Swapping side chains in a minibinder against GTP cyclohydrolase

An aspartate on an exposed strand marks this site on GTP cyclohydrolase from Lactobacillaceae, offering a binder both backbone hydrogen bonds and a negative charge. Nearby lies a hydrophobic patch. No design here has been made or assayed; all structures and binding effects are computed.

Target: MFENNRNRFATYGVIAQIPGELIDQVWSIIDNNLQGIFPLGQTLAFQLTNHNGTISYDYIQDNDVVASFDTDFPSDPGYPDLLLAYDDGENQTILLPDEANNN

Starting binder: GIYLWELVFEFTLRNPNPGGGGPTSVRISVRVSIPDPDDDNPLTPEEIRKALRKAKKLLEFALKMLDRYEGSEEFERNKKRIEKMLELVEALLQ

Co-folded model of the target and the binder:
Amino acid sequence: MFENNRNRFATYGVIAQIPGELIDQVWSIIDNNLQGIFPLGQTLAFQLTNHNGTISYDYIQDNDVVASFDTDFPSDPGYPDLLLAYDDGENQTILLPDEANNN
Amino acid sequence: GIYLWELVFEFTLRNPNPGGGGPTSVRISVRVSIPDPDDDNPLTPEEIRKALRKAKKLLEFALKMLDRYEGSEEFERNKKRIEKMLELVEALLQ
Repeated sequence: MFENNRNRFATYGVIAQIPGELIDQVWSIIDNNLQGIFPLGQTLAFQLTNHNGTISYDYIQDNDVVASFDTDFPSDPGYPDLLLAYDDGENQTILLPDEANNN
Repeated sequence: GIYLWELVFEFTLRNPNPGGGGPTSVRISVRVSIPDPDDDNPLTPEEIRKALRKAKKLLEFALKMLDRYEGSEEFERNKKRIEKMLELVEALLQ
């Protein structure tokens, strides 16, 4: 799952709330820090946190934070608390939790 | 009965190439909290095994993540700490 040879998308809801650089960070974490280290299922969860004024991504597995990935990007109260990455076997998409419930 | 402890450690791996577009650092925290048998709310043997298996999984993930940031004295110290903790957790799981 999440091999970097498939089409990659972000929903309108994600693009409207988060700068492209932070979206790119999610893919970078998947490709360079998770792939080949963890068995990646169909859905990955990333919590956004304010770490001393900048955004960190907490990779969540089974309700536990497995690792936290710090960025240089300033925190913003308009950013969502959680992002999902979903791989349906053809397309890979970053989406908001409410968007997963809407199919 | 086996007496179990609270094992807590955290380490930070700084990205040696921050201009390369990845995260600036990765923080990994492992916590195993096994109460003293005299605690007001002791864990069952099954709950203890679950906590130890979870700790083992997290320590194994930490070791694999560490391999992505090799090449420092912090790397060697953190690797030895993680390996020592894995030995302890595996001994407790027997």

The 94-residue binder meets the site with a loop, its second strand and its first helix. Each round alters the current lead, the best design so far. Residues are the binder's unless marked as the target's.

Would you expect Phe61Leu + Arg68Met + Tyr69Val to loosen the binder's hold? Phe61 packs on target Phe38 and Val66, while Arg68 and Tyr69 hydrogen-bond to target Gln35 and Asn33, respectively. Yes, the predicted hold loosens. No reliable pose emerges, but methionine and valine cannot supply those side-chain bonds.

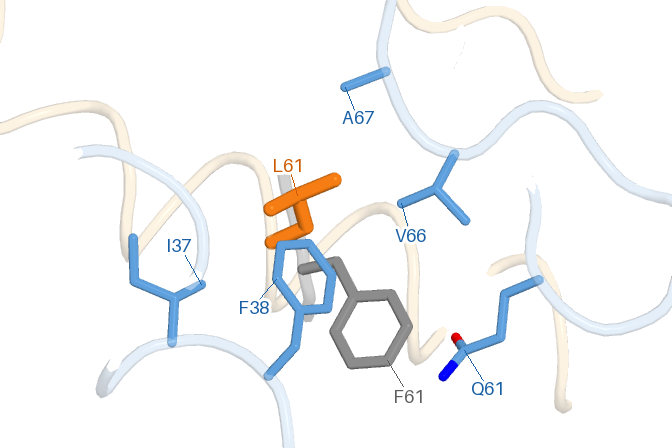
Phe61Leu overlaid on the earlier pose near target Ile37, Phe38 and Val66, with the old side chain gray, the new one orange and the target blue. The close-ups each come from a single predicted structure, whose polar contacts are dashed; the text follows the consensus of the predictions, so the two can differ.

Is Arg27Thr + Arg68His worth pursuing? Arg27 forms a salt bridge with target Asp70 and a hydrogen bond with target Ser56; Arg68 touches target Gln35 and Ile37. No, it is predicted to bind worse. Its placement is uncertain, and both replacements may lack arginine's reach and charge.

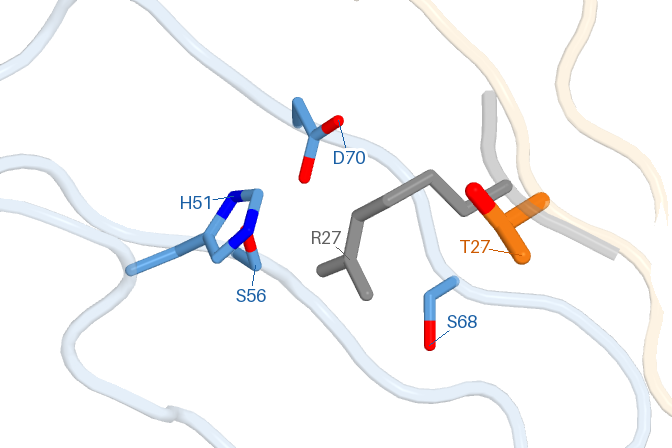
Arg27Thr beside target His51, Ser56, Ser68 and Asp70.

What happens to affinity with Pro23Ser + Arg27Phe? Loop residue Pro23 rests on target Ile29 and Phe69, and Arg27 pairs with target Asp70. Predicted affinity falls sharply, with no convincing pose. Losing a nonpolar contact and a salt bridge together is a plausible cause.

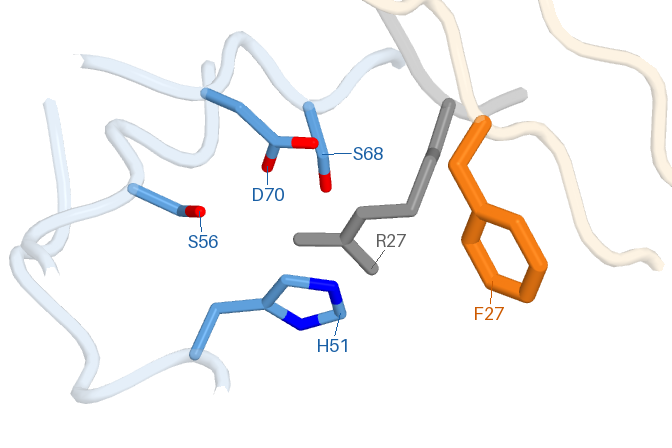
Arg27Phe beside target His51, Ser56, Ser68 and Asp70.

How does Phe61Ala + Phe75Tyr change affinity? Phe61 lies against target Phe38 and Val66; Phe75, on the second helix, has no lasting target contact. The prediction is a rise, and this becomes the current lead. Ala61 still touches target Phe38, perhaps letting the helix settle more comfortably, though Tyr75 could contribute indirectly.

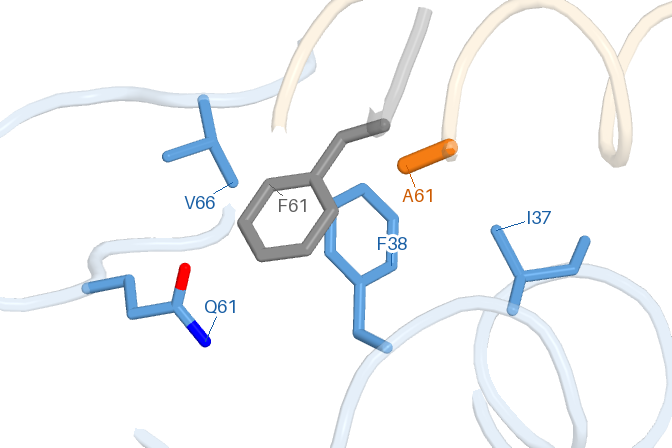
Phe61Ala near target Ile37, Phe38 and Val66.

Would you expect Trp5Leu + Thr24Leu + Ser29Ile to loosen the hold? Only Thr24 has steady contacts, bonding to the backbone of target Asp70 and packing on target Thr71 and Asp72. No, the predicted hold is about the same, so the current lead stays. Leu24 loses the hydroxyl's bond while Ile29 gains a backbone bond to target Val66, possibly an even trade.

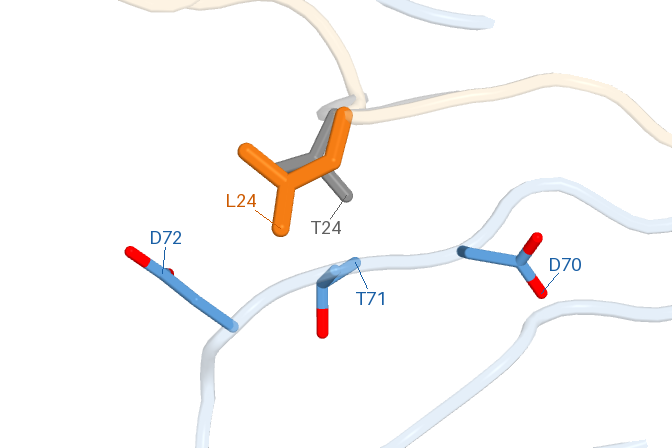
Thr24Leu beside target Asp70, Thr71 and Asp72.

Is Phe11Gly + Gly21Pro + Thr24Leu worth pursuing? Phe11 has no steady target contact, Gly21 grazes target Gln25 and Ser28, and Thr24 pairs with target Asp70. Yes, it is predicted to bind better, and all three swaps carry forward. Leu24 keeps the strand pairing, and Pro21 makes backbone bonds to target Gln25 and Ser28. Proline may help by stiffening a glycine-rich loop.

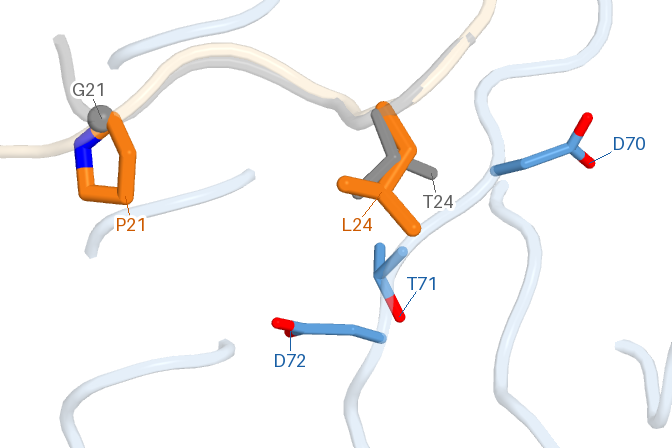
Thr24Leu and Gly21Pro, shown with target Asp70, Thr71 and Asp72.

What happens to affinity with Gly22Leu + Ile28Met + Lys57Arg? Gly22 brushes target Gln25 and Ser28, Ile28 packs on target Ala67, and Lys57 lacks a steady partner. Predicted affinity rises, giving a new current lead. Leu22 and Pro21 now pack on target Asn32, and Leu58 on target Val66, while Met28 makes only slight contact. The fuller loop may explain the gain, though no swap is isolated.

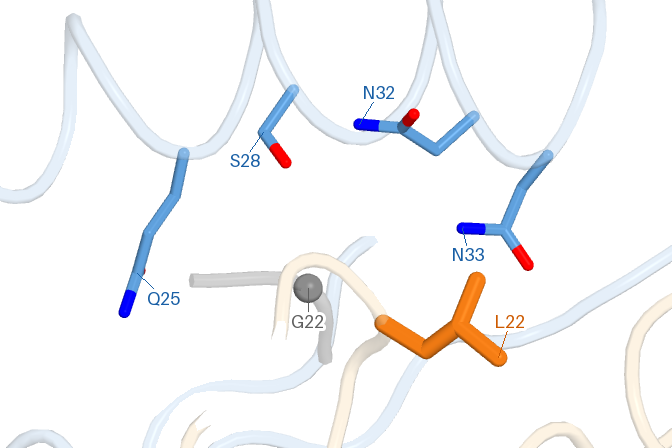
Gly22Leu near target Gln25, Ser28, Asn32 and Asn33.

How does Pro21Ala + Arg27His + Lys64Asp change affinity? Pro21 touches target Ser28 and Asn32, Arg27 pairs with target Asp70, and Lys64 lies on target Ile37. Computed affinity drops steeply. His27 manages a hydrogen bond but no salt bridge, the pose shifts, and Leu24 loses its backbone pairing. An added acid may also suit this acidic target poorly.

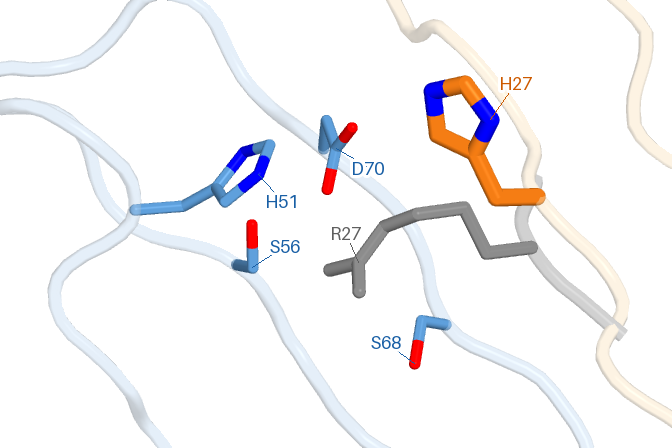
Arg27His beside target His51, Ser56, Ser68 and Asp70.

Would you expect Val26Leu + Ser29Trp + Leu58Phe to loosen the hold? Val26 packs on target Phe69, while Ser29's backbone and Leu58's side chain meet target Val66. Yes, the predicted hold is far looser. No dependable pose is found; three larger side chains may overcrowd the interface.

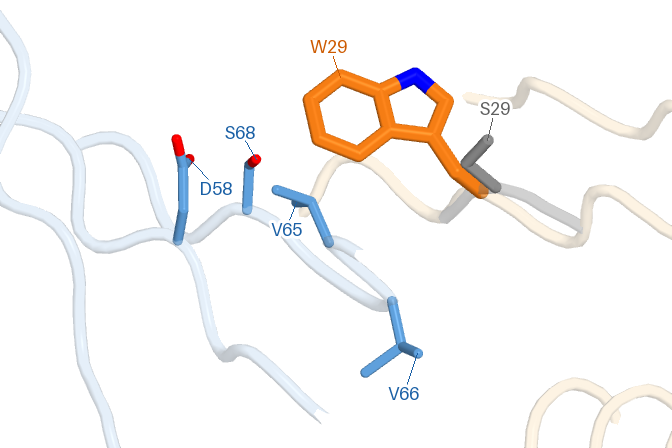
Ser29Trp near target Asp58, Val65, Val66 and Ser68.

Is Pro21Leu + Val26Tyr worth pursuing? Pro21 meets target Ser28 and Asn32, and Val26 meets target Phe69. No, predicted binding is much worse. Tyr26 still reaches target Phe69, but Pro23 loses that contact and Leu24 loses its bond to target Asp70. A bulkier strand or a floppier loop could be responsible.

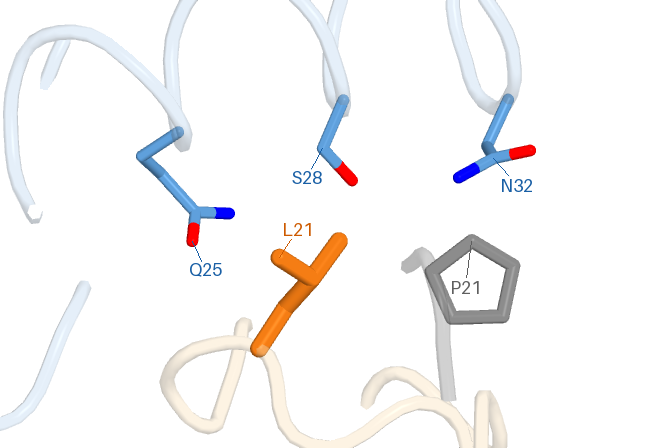
Pro21Leu near target Gln25, Ser28 and Asn32, with the old binder overlaid on the new pose.

What happens to affinity with Leu24Tyr + Arg27His + Lys64Leu? Leu24 and Arg27 both engage target Asp70, and Lys64 touches target Ile37. Predicted affinity falls a long way. Tyr24 finds new partners, including target Ile29, Asn33 and Phe69, but its strand pairing and position 27's salt bridge vanish. The new contacts seem a poor substitute.

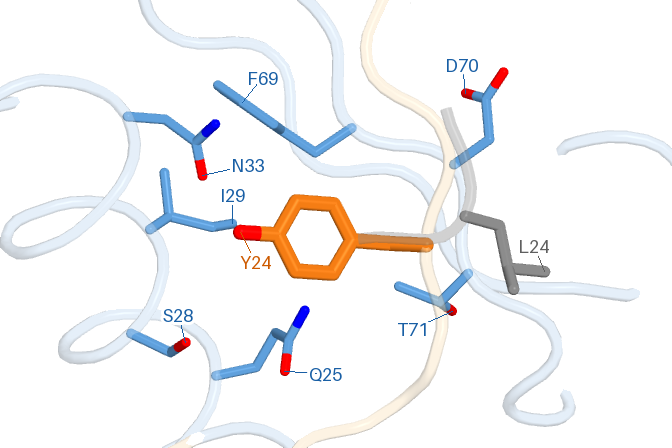
Leu24Tyr among target Ile29, Asn33, Phe69 and Asp70.

How does Ser29Ile + Asp67Glu change affinity? Ser29 shares a backbone bond with target Val66; Asp67 has no steady partner. The prediction is a large drop. Ile29 keeps the bond, yet Pro21 leaves target Ser28 and Asn32, and Pro23 leaves target Phe69. The local contacts do not explain why the loop changes.

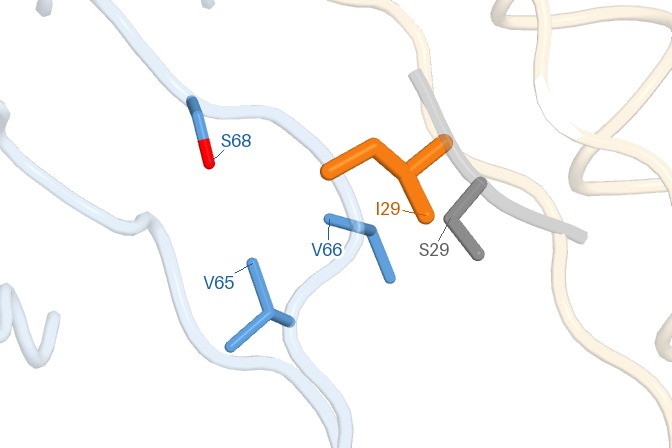
Ser29Ile beside target Val65, Val66 and Ser68.

Would you expect Ser25His + Arg68Gln + Tyr69Thr to loosen the hold? Ser25 hydrogen-bonds to target Asp70, Arg68 to the backbone of target Asn32 and Gln35, and Tyr69 to target Asn33. Yes, the modelled hold loosens greatly. His25 loses the side-chain bond, Gln68 trades target Gln35 for Asn33, and Thr69 makes no steady contact. The thinner polar network probably matters.

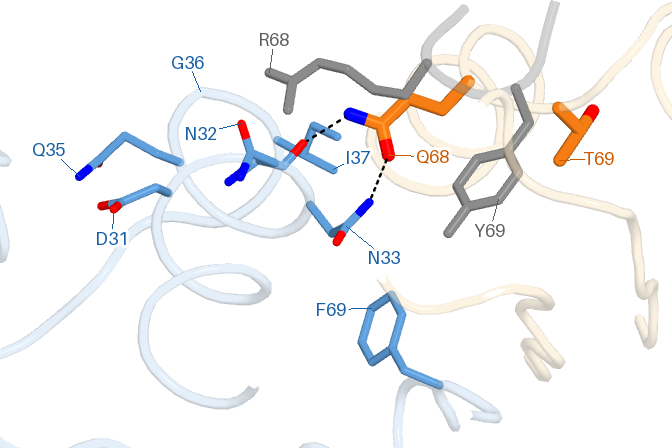
Arg68Gln and Tyr69Thr near target Asn32, Asn33, Gln35 and Ile37.

Is Arg27Ala + Lys54Gly + Met65Lys worth pursuing? Arg27 and Lys54 form salt bridges with target Asp70 and Asp64, respectively; Met65 packs on target Asn33, Ile37 and Phe69. No, it is predicted to bind far worse, with no trustworthy pose. Removing both bridges while putting charge on a hydrophobic patch likely costs too much.

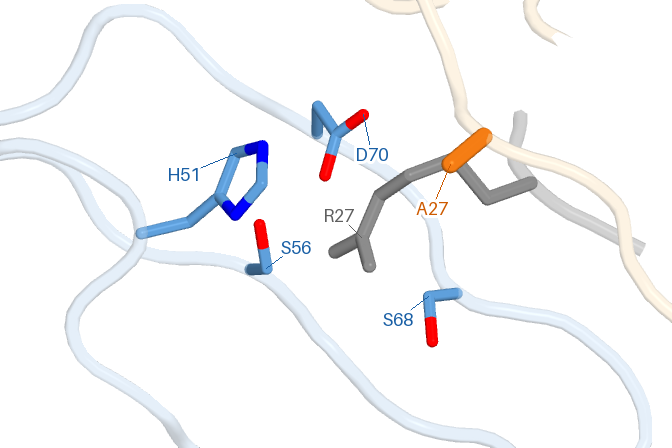
Arg27Ala overlaid on the earlier pose beside target His51, Ser56, Ser68 and Asp70.

What happens to affinity with Leu13Ile + Ser29Ile? Leu13, on the first strand, has no steady target contact, and Ser29 pairs with target Val66. Predicted affinity plunges. Ile29 adds packing on target Val66 and Ala67, but the pose shifts and both loop prolines lose contacts. Since Ser29Ile appeared harmless in an earlier combination, its effect may depend on the surrounding design.

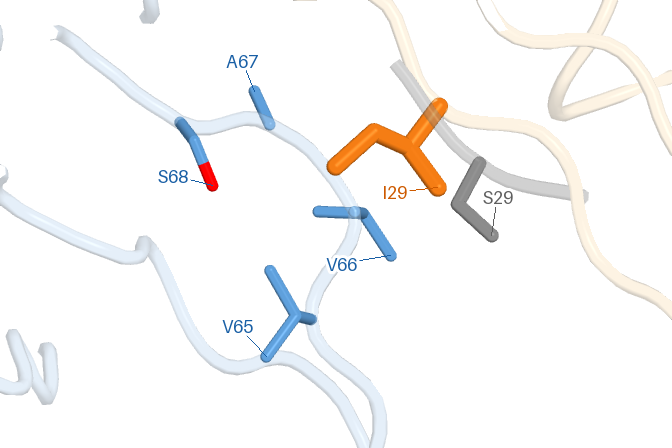
Ser29Ile beside target Val65, Val66, Ala67 and Ser68.

How does Val26Tyr + Ala61Trp + Arg68Ser change affinity? Val26 touches target Phe69, Ala61 sits on target Ile37 and Phe38, and Arg68 bonds to target Asn32 and Gln35. Expected affinity is much lower, and the pose is unresolved. Two large rings may not fit, and serine probably falls short of arginine's partners.

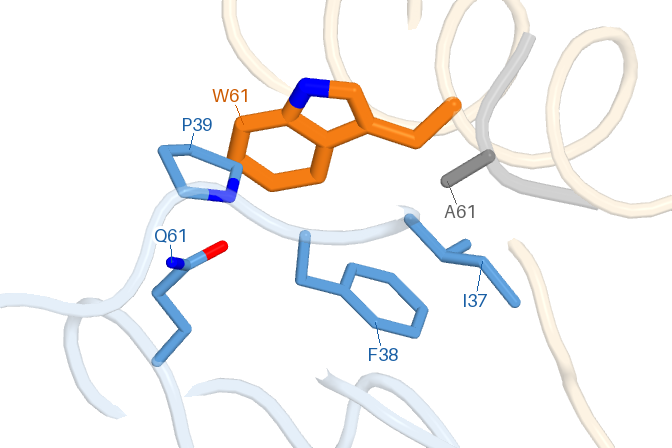
Ala61Trp near target Ile37, Phe38 and Pro39.

Would you expect Arg27Gln + Met65Asn + Arg68Asn to loosen the hold? Arg27 pairs with target Asp70, and Met65 and Arg68 both cover target Ile37. Yes, the predicted loosening is large. All three amides find hydrogen bonds, but the salt bridge goes and neither asparagine packs on target Ile37. Neutral bonds apparently cannot replace charge and nonpolar cover.

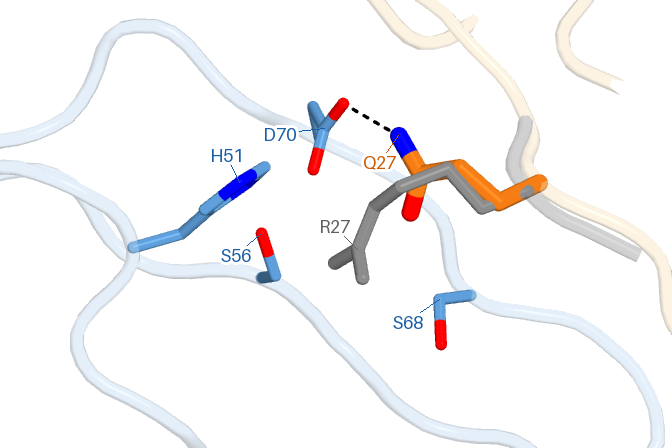
Arg27Gln beside target His51, Ser56, Ser68 and Asp70.

Is Leu24Glu + Ser25Thr + Arg68Asn worth pursuing? Leu24 packs on target Thr71 and Asp72, Ser25 bonds to target Asp70, and Arg68 to target Asn32 and Gln35. No, computed binding is far worse. Strand pairing survives, but that packing and those side-chain bonds disappear. Glu24 may also be repelled by the target's aspartates.

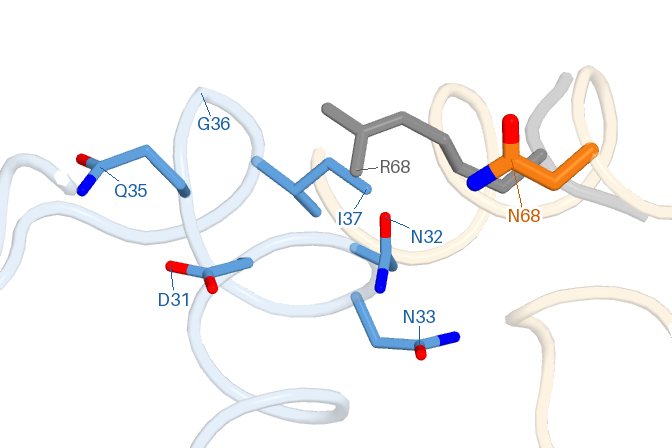
Arg68Asn near target Asn32, Asn33, Gln35 and Ile37.

What happens to affinity with Pro21Ser + Leu58Asp + Met65Asn? Pro21 touches target Ser28 and Asn32, Leu58 target Val66, and Met65 target Asn33, Ile37 and Phe69. Predicted affinity falls heavily. Ser21 and Asn65 make hydrogen bonds, but Asp58 loses target Val66 and Asn65 misses target Phe69, suggesting that these spots need nonpolar partners.

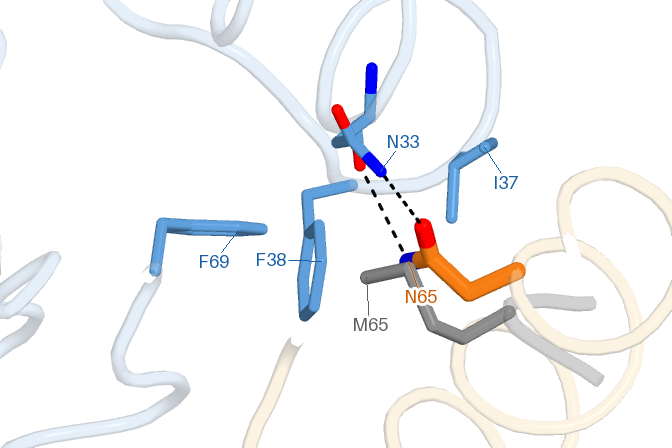
Met65Asn near target Asn33, Ile37, Phe38 and Phe69.

The best design comes from round seven and carries Phe11Gly + Gly21Pro + Gly22Leu + Thr24Leu + Ile28Met + Lys57Arg + Phe61Ala + Phe75Tyr. It is predicted to bind far better than the start, with a confidently modelled interface.

Final binder: GIYLWELVFEGTLRNPNPGGPLPLSVRMSVRVSIPDPDDDNPLTPEEIRKALRKAKRLLEAALKMLDRYEGSEEYERNKKRIEKMLELVEALLQ

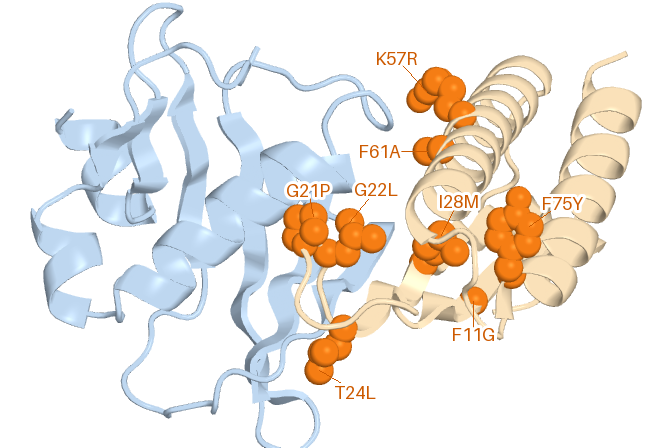
The final complex, with the target pale blue, the binder pale orange and changed side chains as orange spheres.

The predictions favor a binder strand whose backbone pairs with target Asp70, Ser68 and Val66. They favor serine at 25 and arginine at 27 to engage target Asp70, and lysine at 54 for target Asp64. The hydrophobic patch suits modest nonpolar side chains: Val26, Leu58, Met65 and a small Ala61. Long Arg68 and Tyr69 supply hydrogen bonds around target Asn32, Asn33 and Gln35, while Pro21, Leu22 and Pro23 fit the loop against the target's helix.

Because swaps always come in groups, each preference is an inference. With that caution, the predictions argue against replacing either interface arginine, adding large rings at 24, 26, 29 or 61, putting polar groups at 58 or 65, and buying new contacts at the expense of the strand pairing or the loop's fit.